The binder covered a surface of the microcin J25-processing protein McjB C-terminal domain-containing protein from Campylobacterota, where largely nonpolar side chains from strands and helices lay beside loops bearing charged residues. The starting design, a 91-residue minibinder, met this surface with helices 1 and 3.

Target sequence: MIQKFKKFTKLSSEEKKLFMEAYYTLGKMRAAILTVSFKRLTRSLEHVAKKKELVKLGEEEMKTAKMVGQAILRASAYTPWESACLAQSLTAQKMLQKRGIPGVFYLGAAKDEESKEKMKAHAWSQCGDAIITGAGGHEEFTVLSVFGWK

Starting binder sequence: SEEDADELVSLFVNVIDLRDDLRLSKGGKMRARVRQMIDDAFGEVLAHLKAKEGQGKDVLNELPPDTKAIILQQLDLWIARMQAKGKLPNN

Predicted complex (target, then binder):
Amino acid sequence: MIQKFKKFTKLSSEEKKLFMEAYYTLGKMRAAILTVSFKRLTRSLEHVAKKKELVKLGEEEMKTAKMVGQAILRASAYTPWESACLAQSLTAQKMLQKRGIPGVFYLGAAKDEESKEKMKAHAWSQCGDAIITGAGGHEEFTVLSVFGWK
Amino acid sequence: SEEDADELVSLFVNVIDLRDDLRLSKGGKMRARVRQMIDDAFGEVLAHLKAKEGQGKDVLNELPPDTKAIILQQLDLWIARMQAKGKLPNN
């Protein structure tokens, strides 16, 4: 516990601001996921995704996108809930859209012998050529839907 | 055709959307209704495949292999469940 506080104090001012925003936004997205259907959470995004191609980002935009992704991952480690990959993707969308940085997130599925439904889902987000959230193991999932923002 | 394959994936995504609705559903009557809607959505997936098979089309083979595997697995599990309930014939 004390070590987590010491690690936070070593972040730059910008990194601290992004971490706090990510923590707050993750909380909001978790609350929304628990109270609103996925279809409703992604309704406006679905329209944007059909218009969006992967846009090349400038070096500063890509740097900012990667910093946002790191802030979300740091905040996820400190939250008391099991952060769903969807919450991370929605948080990335909110933070990056606010900064004018376009991107997409994906909903994928894979077989899962351990689940009741024998299927598991994963969400991951991408800006330019970089996976911003949900990178771990996303390659094993087949893409079912793509959601974009700008 | 790619259009038939895209429609199949869309019908299957509707199954996933309805499964999500189940977690938001309150009370036994509402949950039972959403479960029935899920069974109906699976029925539409099966009906689409049978209709295209009757036209000599193999829509499943037009899907990416991993997408085909997921849809086929889920449909097979649902068919087995419906057969166990007596709602679909065995073979």
């Amino acid at each position: 516990m004390i070590q987590k506080f010491k690690k936070f104090t070593k972040l730059s001012s910008e990194e601290k601001k992004l971490f706090m925003e990510a923590y707050y936004t993750l909380g909001k997205m978790r609350a929304a996921i628990l109270t609103v259907s996925f279809k409703r959470l992604t309704r406006s995004l679905e329209h944007v995704a059909k218009k969006k191609e992967l846009v090349k980002l400038g070096e500063e935009e890509m740097k900012t996108a990667k910093m946002v992704g790191q802030a979300i991952l740091r905040a996820s480690a400190y939250t008391p809930w099991e952060s769903a990959c969807l919450a991370q993707s929605l948080t990335a969308q909110k933070m990056l859209q606010k900064r004018g940085i376009p991107g997409v997130f994906y909903l994928g599925a894979a077989k899962d012998e351990e689940s009741k439904e024998k299927m598991k889902a994963h969400a991951w987000s991408q800006c330019g050529d970089a996976i911003i959230t949900g990178a771990g193991g996303h390659e094993e999932f087949t893409v079912l839907s793509v959601f974009g923002w700008k | 055709s790619e259009e038939d394959a895209d429609e199949l994936v869309s019908l299957f995504v509707n199954v996933i959307d309805l499964r999500d609705d189940l977690r938001l559903s309150k009370g036994g009557k509402m949950r039972a209704r959403v479960r029935q809607m899920i069974d109906d959505a699976f029925g539409e997936v099966l009906a689409h495949l049978k209709a295209k098979e009757g036209q000599g089309k193999d829509v499943l083979n037009e899907l990416p292999p991993d997408t085909k595997a997921i849809i086929l697995q889920q449909l097979d599990l649902w068919i087995a469940r419906m057969q166990a309930k007596g709602k679909l014939p065995n073979n």

All structures and outcomes were computed predictions, and none was tested experimentally. Each mutant was made from, and compared with, the best design at that point, termed the incumbent.

## Mutant 1: A69S

With A69S, the binder was predicted to bind the target about as well as before. Ala69, on helix 3, had only grazed target Lys111, whereas serine formed a hydrogen bond to it. That bond may have done little more than replace bonds to water. The replacement was not retained.

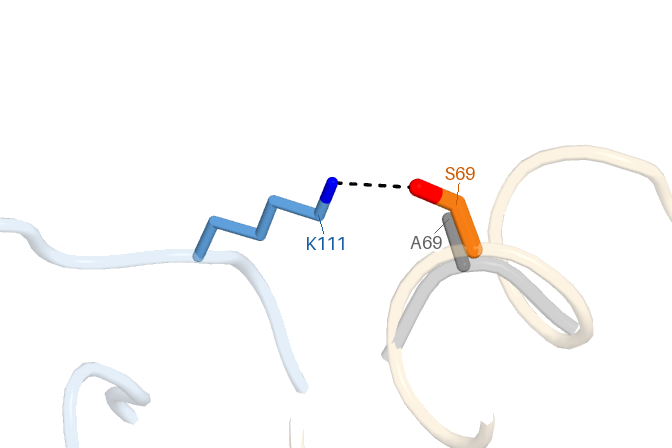
A69S beside target Lys111, with the old side chain in gray, the new one in orange and the target residue in blue. Throughout, dashed lines are the polar contacts of just the one model drawn; the text counts only contacts that most of the models share.

## Mutant 2: I16V

Once I16V was introduced, the modelled interaction weakened sharply. Ile16, on helix 1, had rested against target Met119, while valine met target Ala121 instead. Valine is also nonpolar and branched but is one carbon shorter, so reach toward Met119 may have mattered. Ile16 was kept.

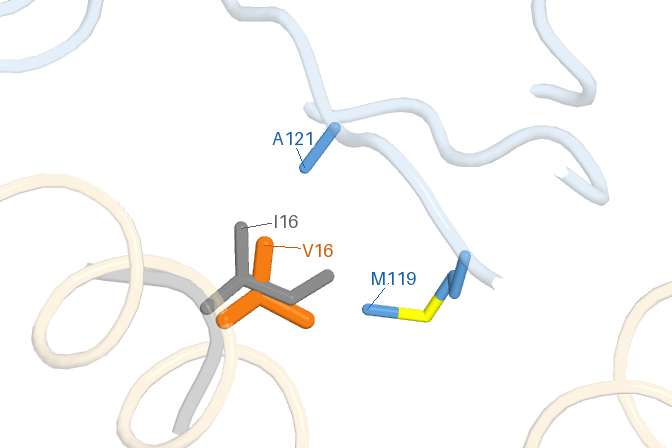
I16V with target Met119 and Ala121, the old binder superimposed on the new pose.

## Mutant 3: R23S

R23S greatly destabilized the predicted complex and was discarded. Neither arginine nor serine at this helix 1 position made a persistent contact with the target. Nevertheless, the binder shifted, and its Ile70 lost contact with target Met119. Arg23 may have acted indirectly, perhaps by supporting the binder's fold.

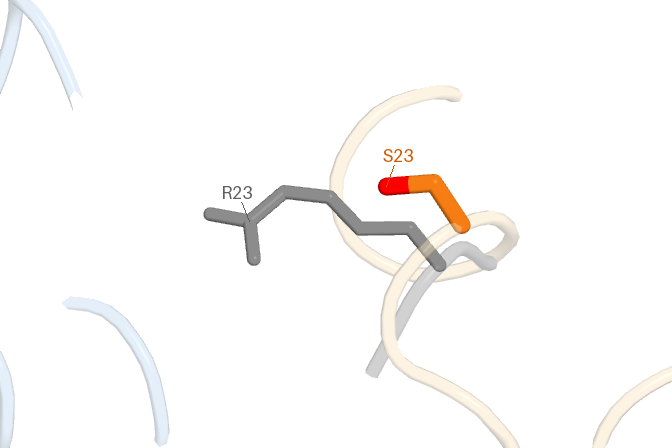
R23S, with the old binder superimposed on the new pose and no target residue near enough to draw.

## Mutant 4: I16Y and D20K

Together, I16Y and D20K were expected to weaken binding severely. On helix 1, Ile16 had contacted target Met119, while Asp20 had no lasting partner. The mutant could not be placed reliably on the target and was dropped. Either tyrosine's bulk or the charge reversal could have been responsible.

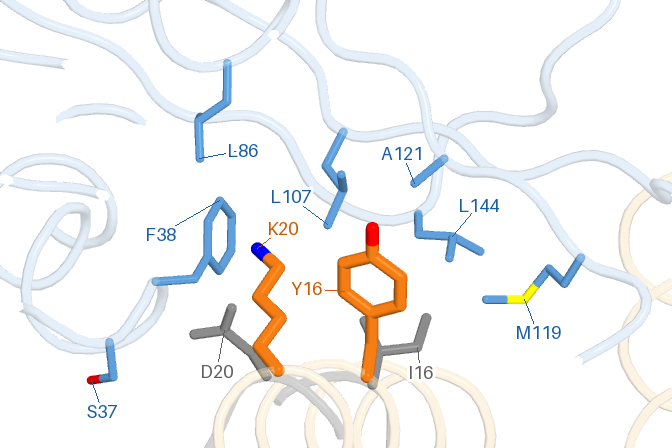
I16Y and D20K overlaid on the earlier pose, with target residues including Phe38, Leu86, Leu107 and Met119.

## Mutant 5: I16K

After I16K, the binder was predicted to hold the target far more loosely than the incumbent did. No dependable binding arrangement emerged, and Ile16 stayed. Lysine would have brought a charge to the nonpolar contact with target Met119, where shedding its surrounding water was probably costly.

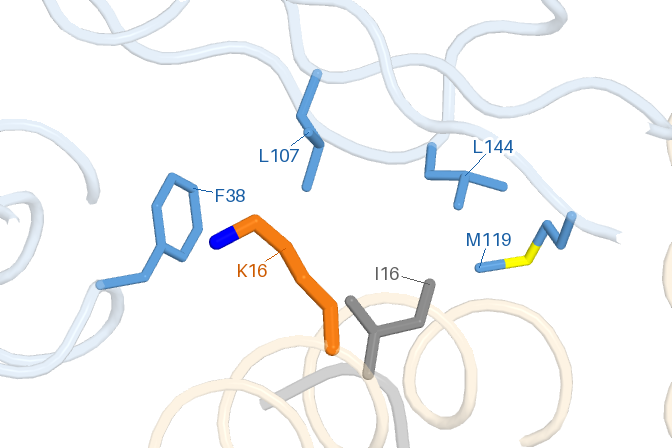
I16K overlaid on the earlier pose, with target Phe38, Leu107, Met119 and Leu144.

## Mutant 6: L24N

L24N made the design bind much worse in the prediction. Leu24, on helix 1, had lain against target Leu34, and with asparagine the binder's position became uncertain. A polar amide was presumably a poor substitute in a hydrophobic contact between leucines. The incumbent stood.

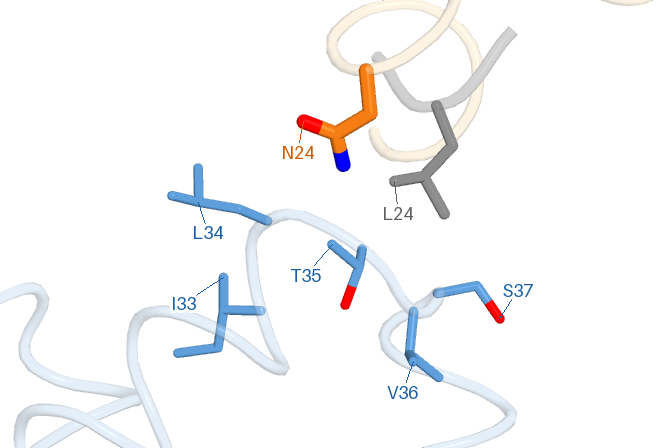
L24N overlaid on the earlier pose, with target Ile33 through Ser37.

## Mutant 7: D20E and A69S

Once D20E and A69S were introduced, the computed interaction strengthened. Asp20 had lacked a consistent contact, but the longer glutamate brushed Ala84 in a target loop, and binder Ser69 again hydrogen-bonded to target Lys111. Because A69S alone had changed little, D20E probably contributed, by itself or in combination, although so faint a contact hardly explained the gain. Both replacements entered the new incumbent.

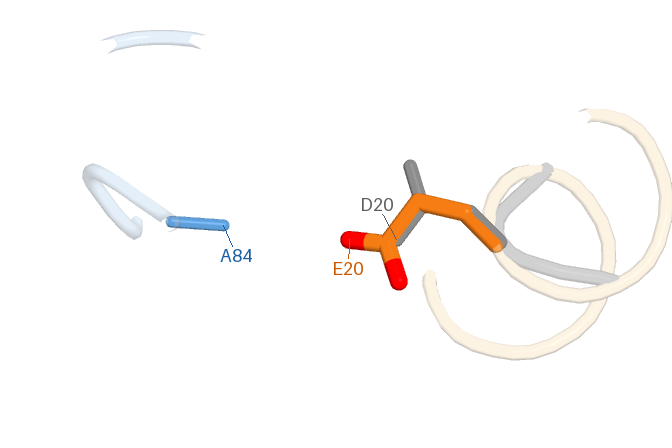
D20E with target Ala84, the old binder superimposed on the new pose.

## Mutant 8: F12W and P64A

The predicted outcome of F12W with P64A was a much less stable complex. Phe12, on helix 1, had sat against target Met119 and Leu144, while Pro64, in a binder loop, had no regular target contact. The mutant had no well-defined placement. Tryptophan may have crowded the site, or losing proline may have loosened the loop; the effects were not separated. Neither replacement was kept.

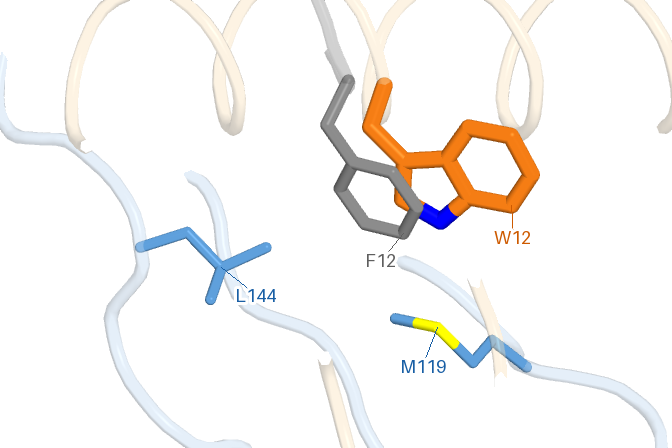
F12W with target Met119 and Leu144.

## Mutant 9: I16M

The expectation for I16M was far weaker binding. Methionine preserved the contact with target Met119 and added one with Ala121, so the contacts alone did not explain the loss. Taken with the earlier replacements here, this suggested a need for both the length and the branched shape of isoleucine, which was retained.

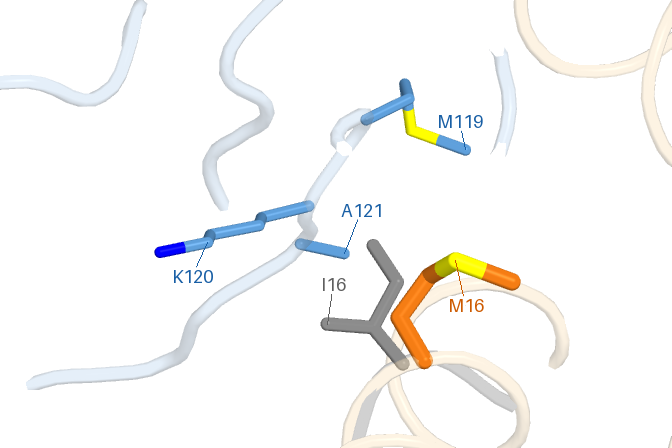
I16M with target Met119, Lys120 and Ala121, the old binder superimposed on the new pose.

## Mutant 10: Q73S

After Q73S, the modelled binder held the target about as tightly as the incumbent did. Gln73, on helix 3, had leaned on target Lys111, which the shorter serine scarcely reached. That packing apparently contributed little. The incumbent was unchanged.

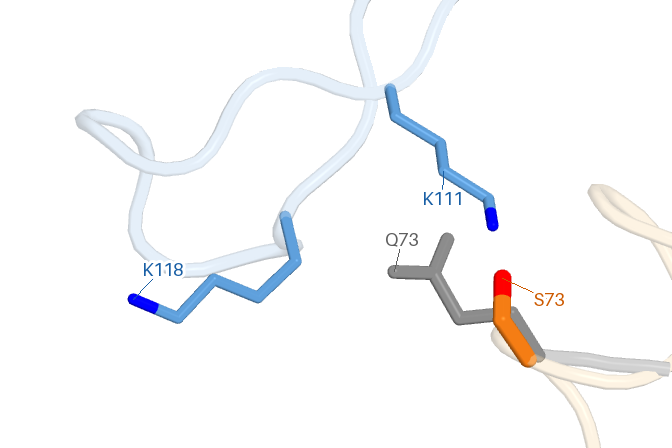
Q73S with target Lys111 and Lys118.

## Mutant 11: Q74Y

Q74Y was predicted to make the design bind far worse. Gln74, on helix 3, had hydrogen-bonded to the backbone of target Glu117 and packed against Met119. The mutant could not be positioned with confidence and was set aside. A large, rigid ring probably could not reproduce the fit of glutamine's flexible amide.

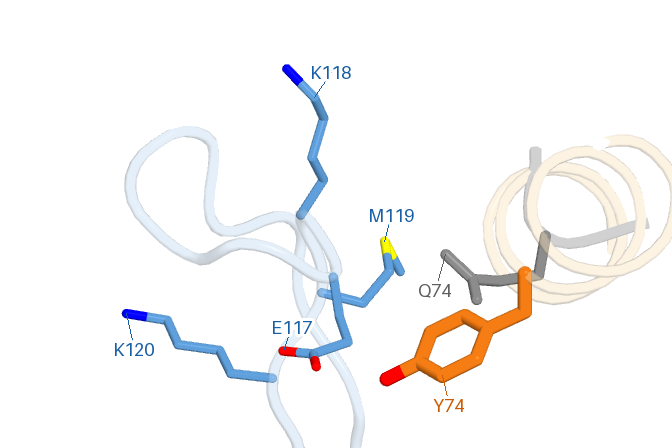
Q74Y with target Glu117, Lys118, Met119 and Lys120.

## Mutant 12: E7Q

With E7Q in place, the computed interaction persisted essentially unaltered. Glu7, on helix 1, had made only glancing contact with target Lys39, and glutamine made no sustained contact at all. Any attraction between the opposite charges thus appeared dispensable. The replacement was not carried forward.

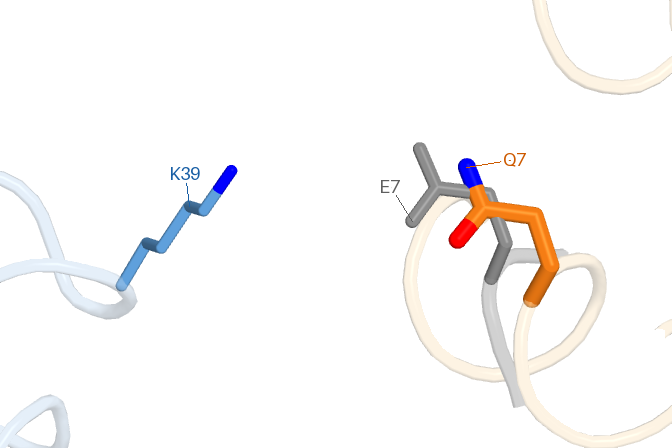
E7Q with target Lys39.

## Mutant 13: D17F

D17F stabilized the predicted complex. Asp17, on helix 1, had contacted only target Phe38. Phenylalanine kept that partner and also reached target Ile33, Ser37, Leu41 and Leu86, while binder Ile16 gained contact with target Leu107. An aromatic ring likely suited this mostly hydrophobic patch better than a carboxylate did. This mutant became the incumbent.

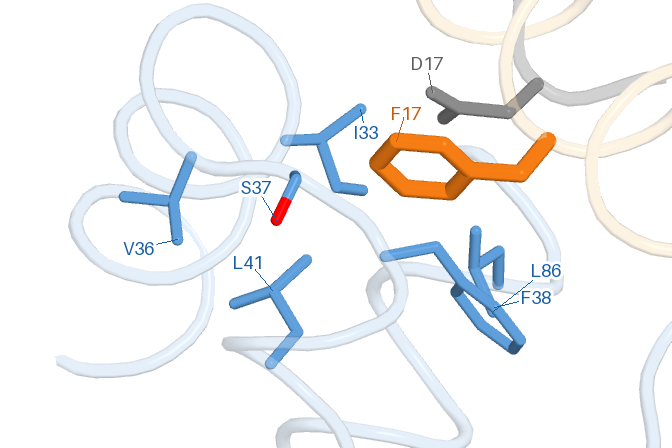
D17F with target Ile33, Val36, Ser37, Phe38, Leu41 and Leu86.

## Mutant 14: R19V

R19V was expected to weaken binding greatly. Valine still touched target Glu117 from helix 1, as arginine had, but nearby packing changed. Binder Ile16 traded target Leu107 for Ala121, and binder Phe17 traded target Ile33 and Ser37 for Leu107 and Ala121. The loss of positive charge near Glu117, or valine's lower helix propensity, may have been the cause. Arg19 was retained.

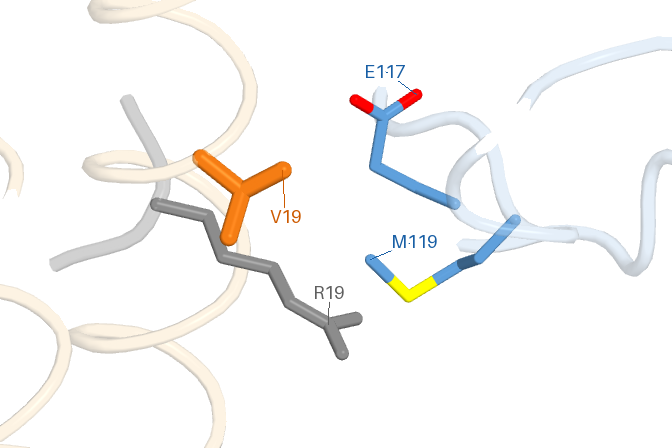
R19V with target Glu117 and Met119.

## Mutant 15: I70N

After I70N, the binder's predicted hold was far looser than the incumbent's. Ile70, on helix 3, had contacted target Ala109 and Met119; asparagine kept only Met119. The binder moved, its Ile16 losing target Leu107 and Met119 and its Phe17 losing target Ile33. A new salt bridge from binder Glu7 to target Lys39 did not compensate, nor did packing of binder Asn14 and Ile16 against target Phe38 and Ala121, respectively. Ile70 seemed to provide a hydrophobic anchor on the strands and was kept.

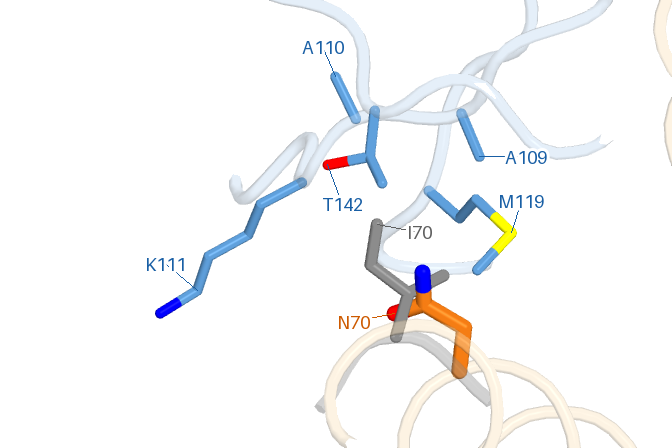
I70N with target Ala109, Ala110, Lys111, Met119 and Thr142.

## Mutant 16: D21R

With D21R, the design was predicted to bind the target better. Asp21, on helix 1, had only skimmed target Ile33 and Leu34. Arginine packed against both and hydrogen-bonded to the backbone of target Ile33, Leu34 and Val36. Unlike aspartate, it can donate hydrogen bonds, which probably suited the carbonyls exposed where this target helix ended. Although binder Val13 and Ile16 lost contact with target Leu107, the mutant became the incumbent.

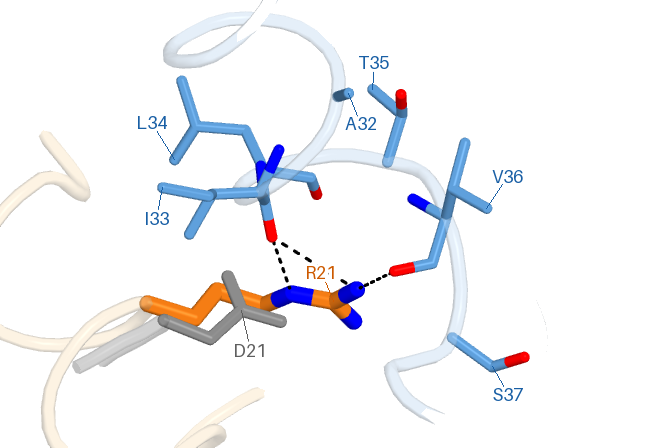
D21R with target Ala32 through Ser37.

## Final design

The best design combined D17F, D20E, D21R and A69S. It was predicted to bind far better than the starting design, and its interface was modelled with confidence.

Final binder sequence: SEEDADELVSLFVNVIFLRERLRLSKGGKMRARVRQMIDDAFGEVLAHLKAKEGQGKDVLNELPPDTKSIILQQLDLWIARMQAKGKLPNN

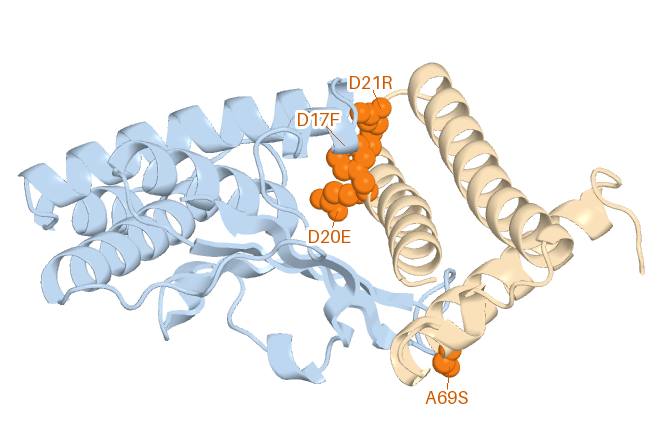
The final complex, with the target in pale blue, the binder in pale orange and side chains differing from the start as orange spheres.

## What the predictions favored

The predictions favored a hydrophobic center around target Met119, covered by binder Phe12, Ile16 and Ile70, although Phe12 was never varied alone. Along binder helix 1, they favored an aromatic ring at position 17 against the target's Phe38 patch, arginine at 21 bonding to exposed target backbone, and leucine at 24 against target Leu34. Near target Glu117, binder Arg19 and the backbone-bonding Gln74 were preferred. Binder Glu20 and Ser69 helped as a pair, while positions 7 and 73 tolerated the polar replacements tried.

The predictions disfavored polar or charged side chains at binder positions 16, 24 and 70, even the nonpolar alternatives tried at 16, valine at 19 and a bulky ring at 74. They also disfavored serine in place of Arg23, a binder residue that appeared to matter without any lasting contact with the target.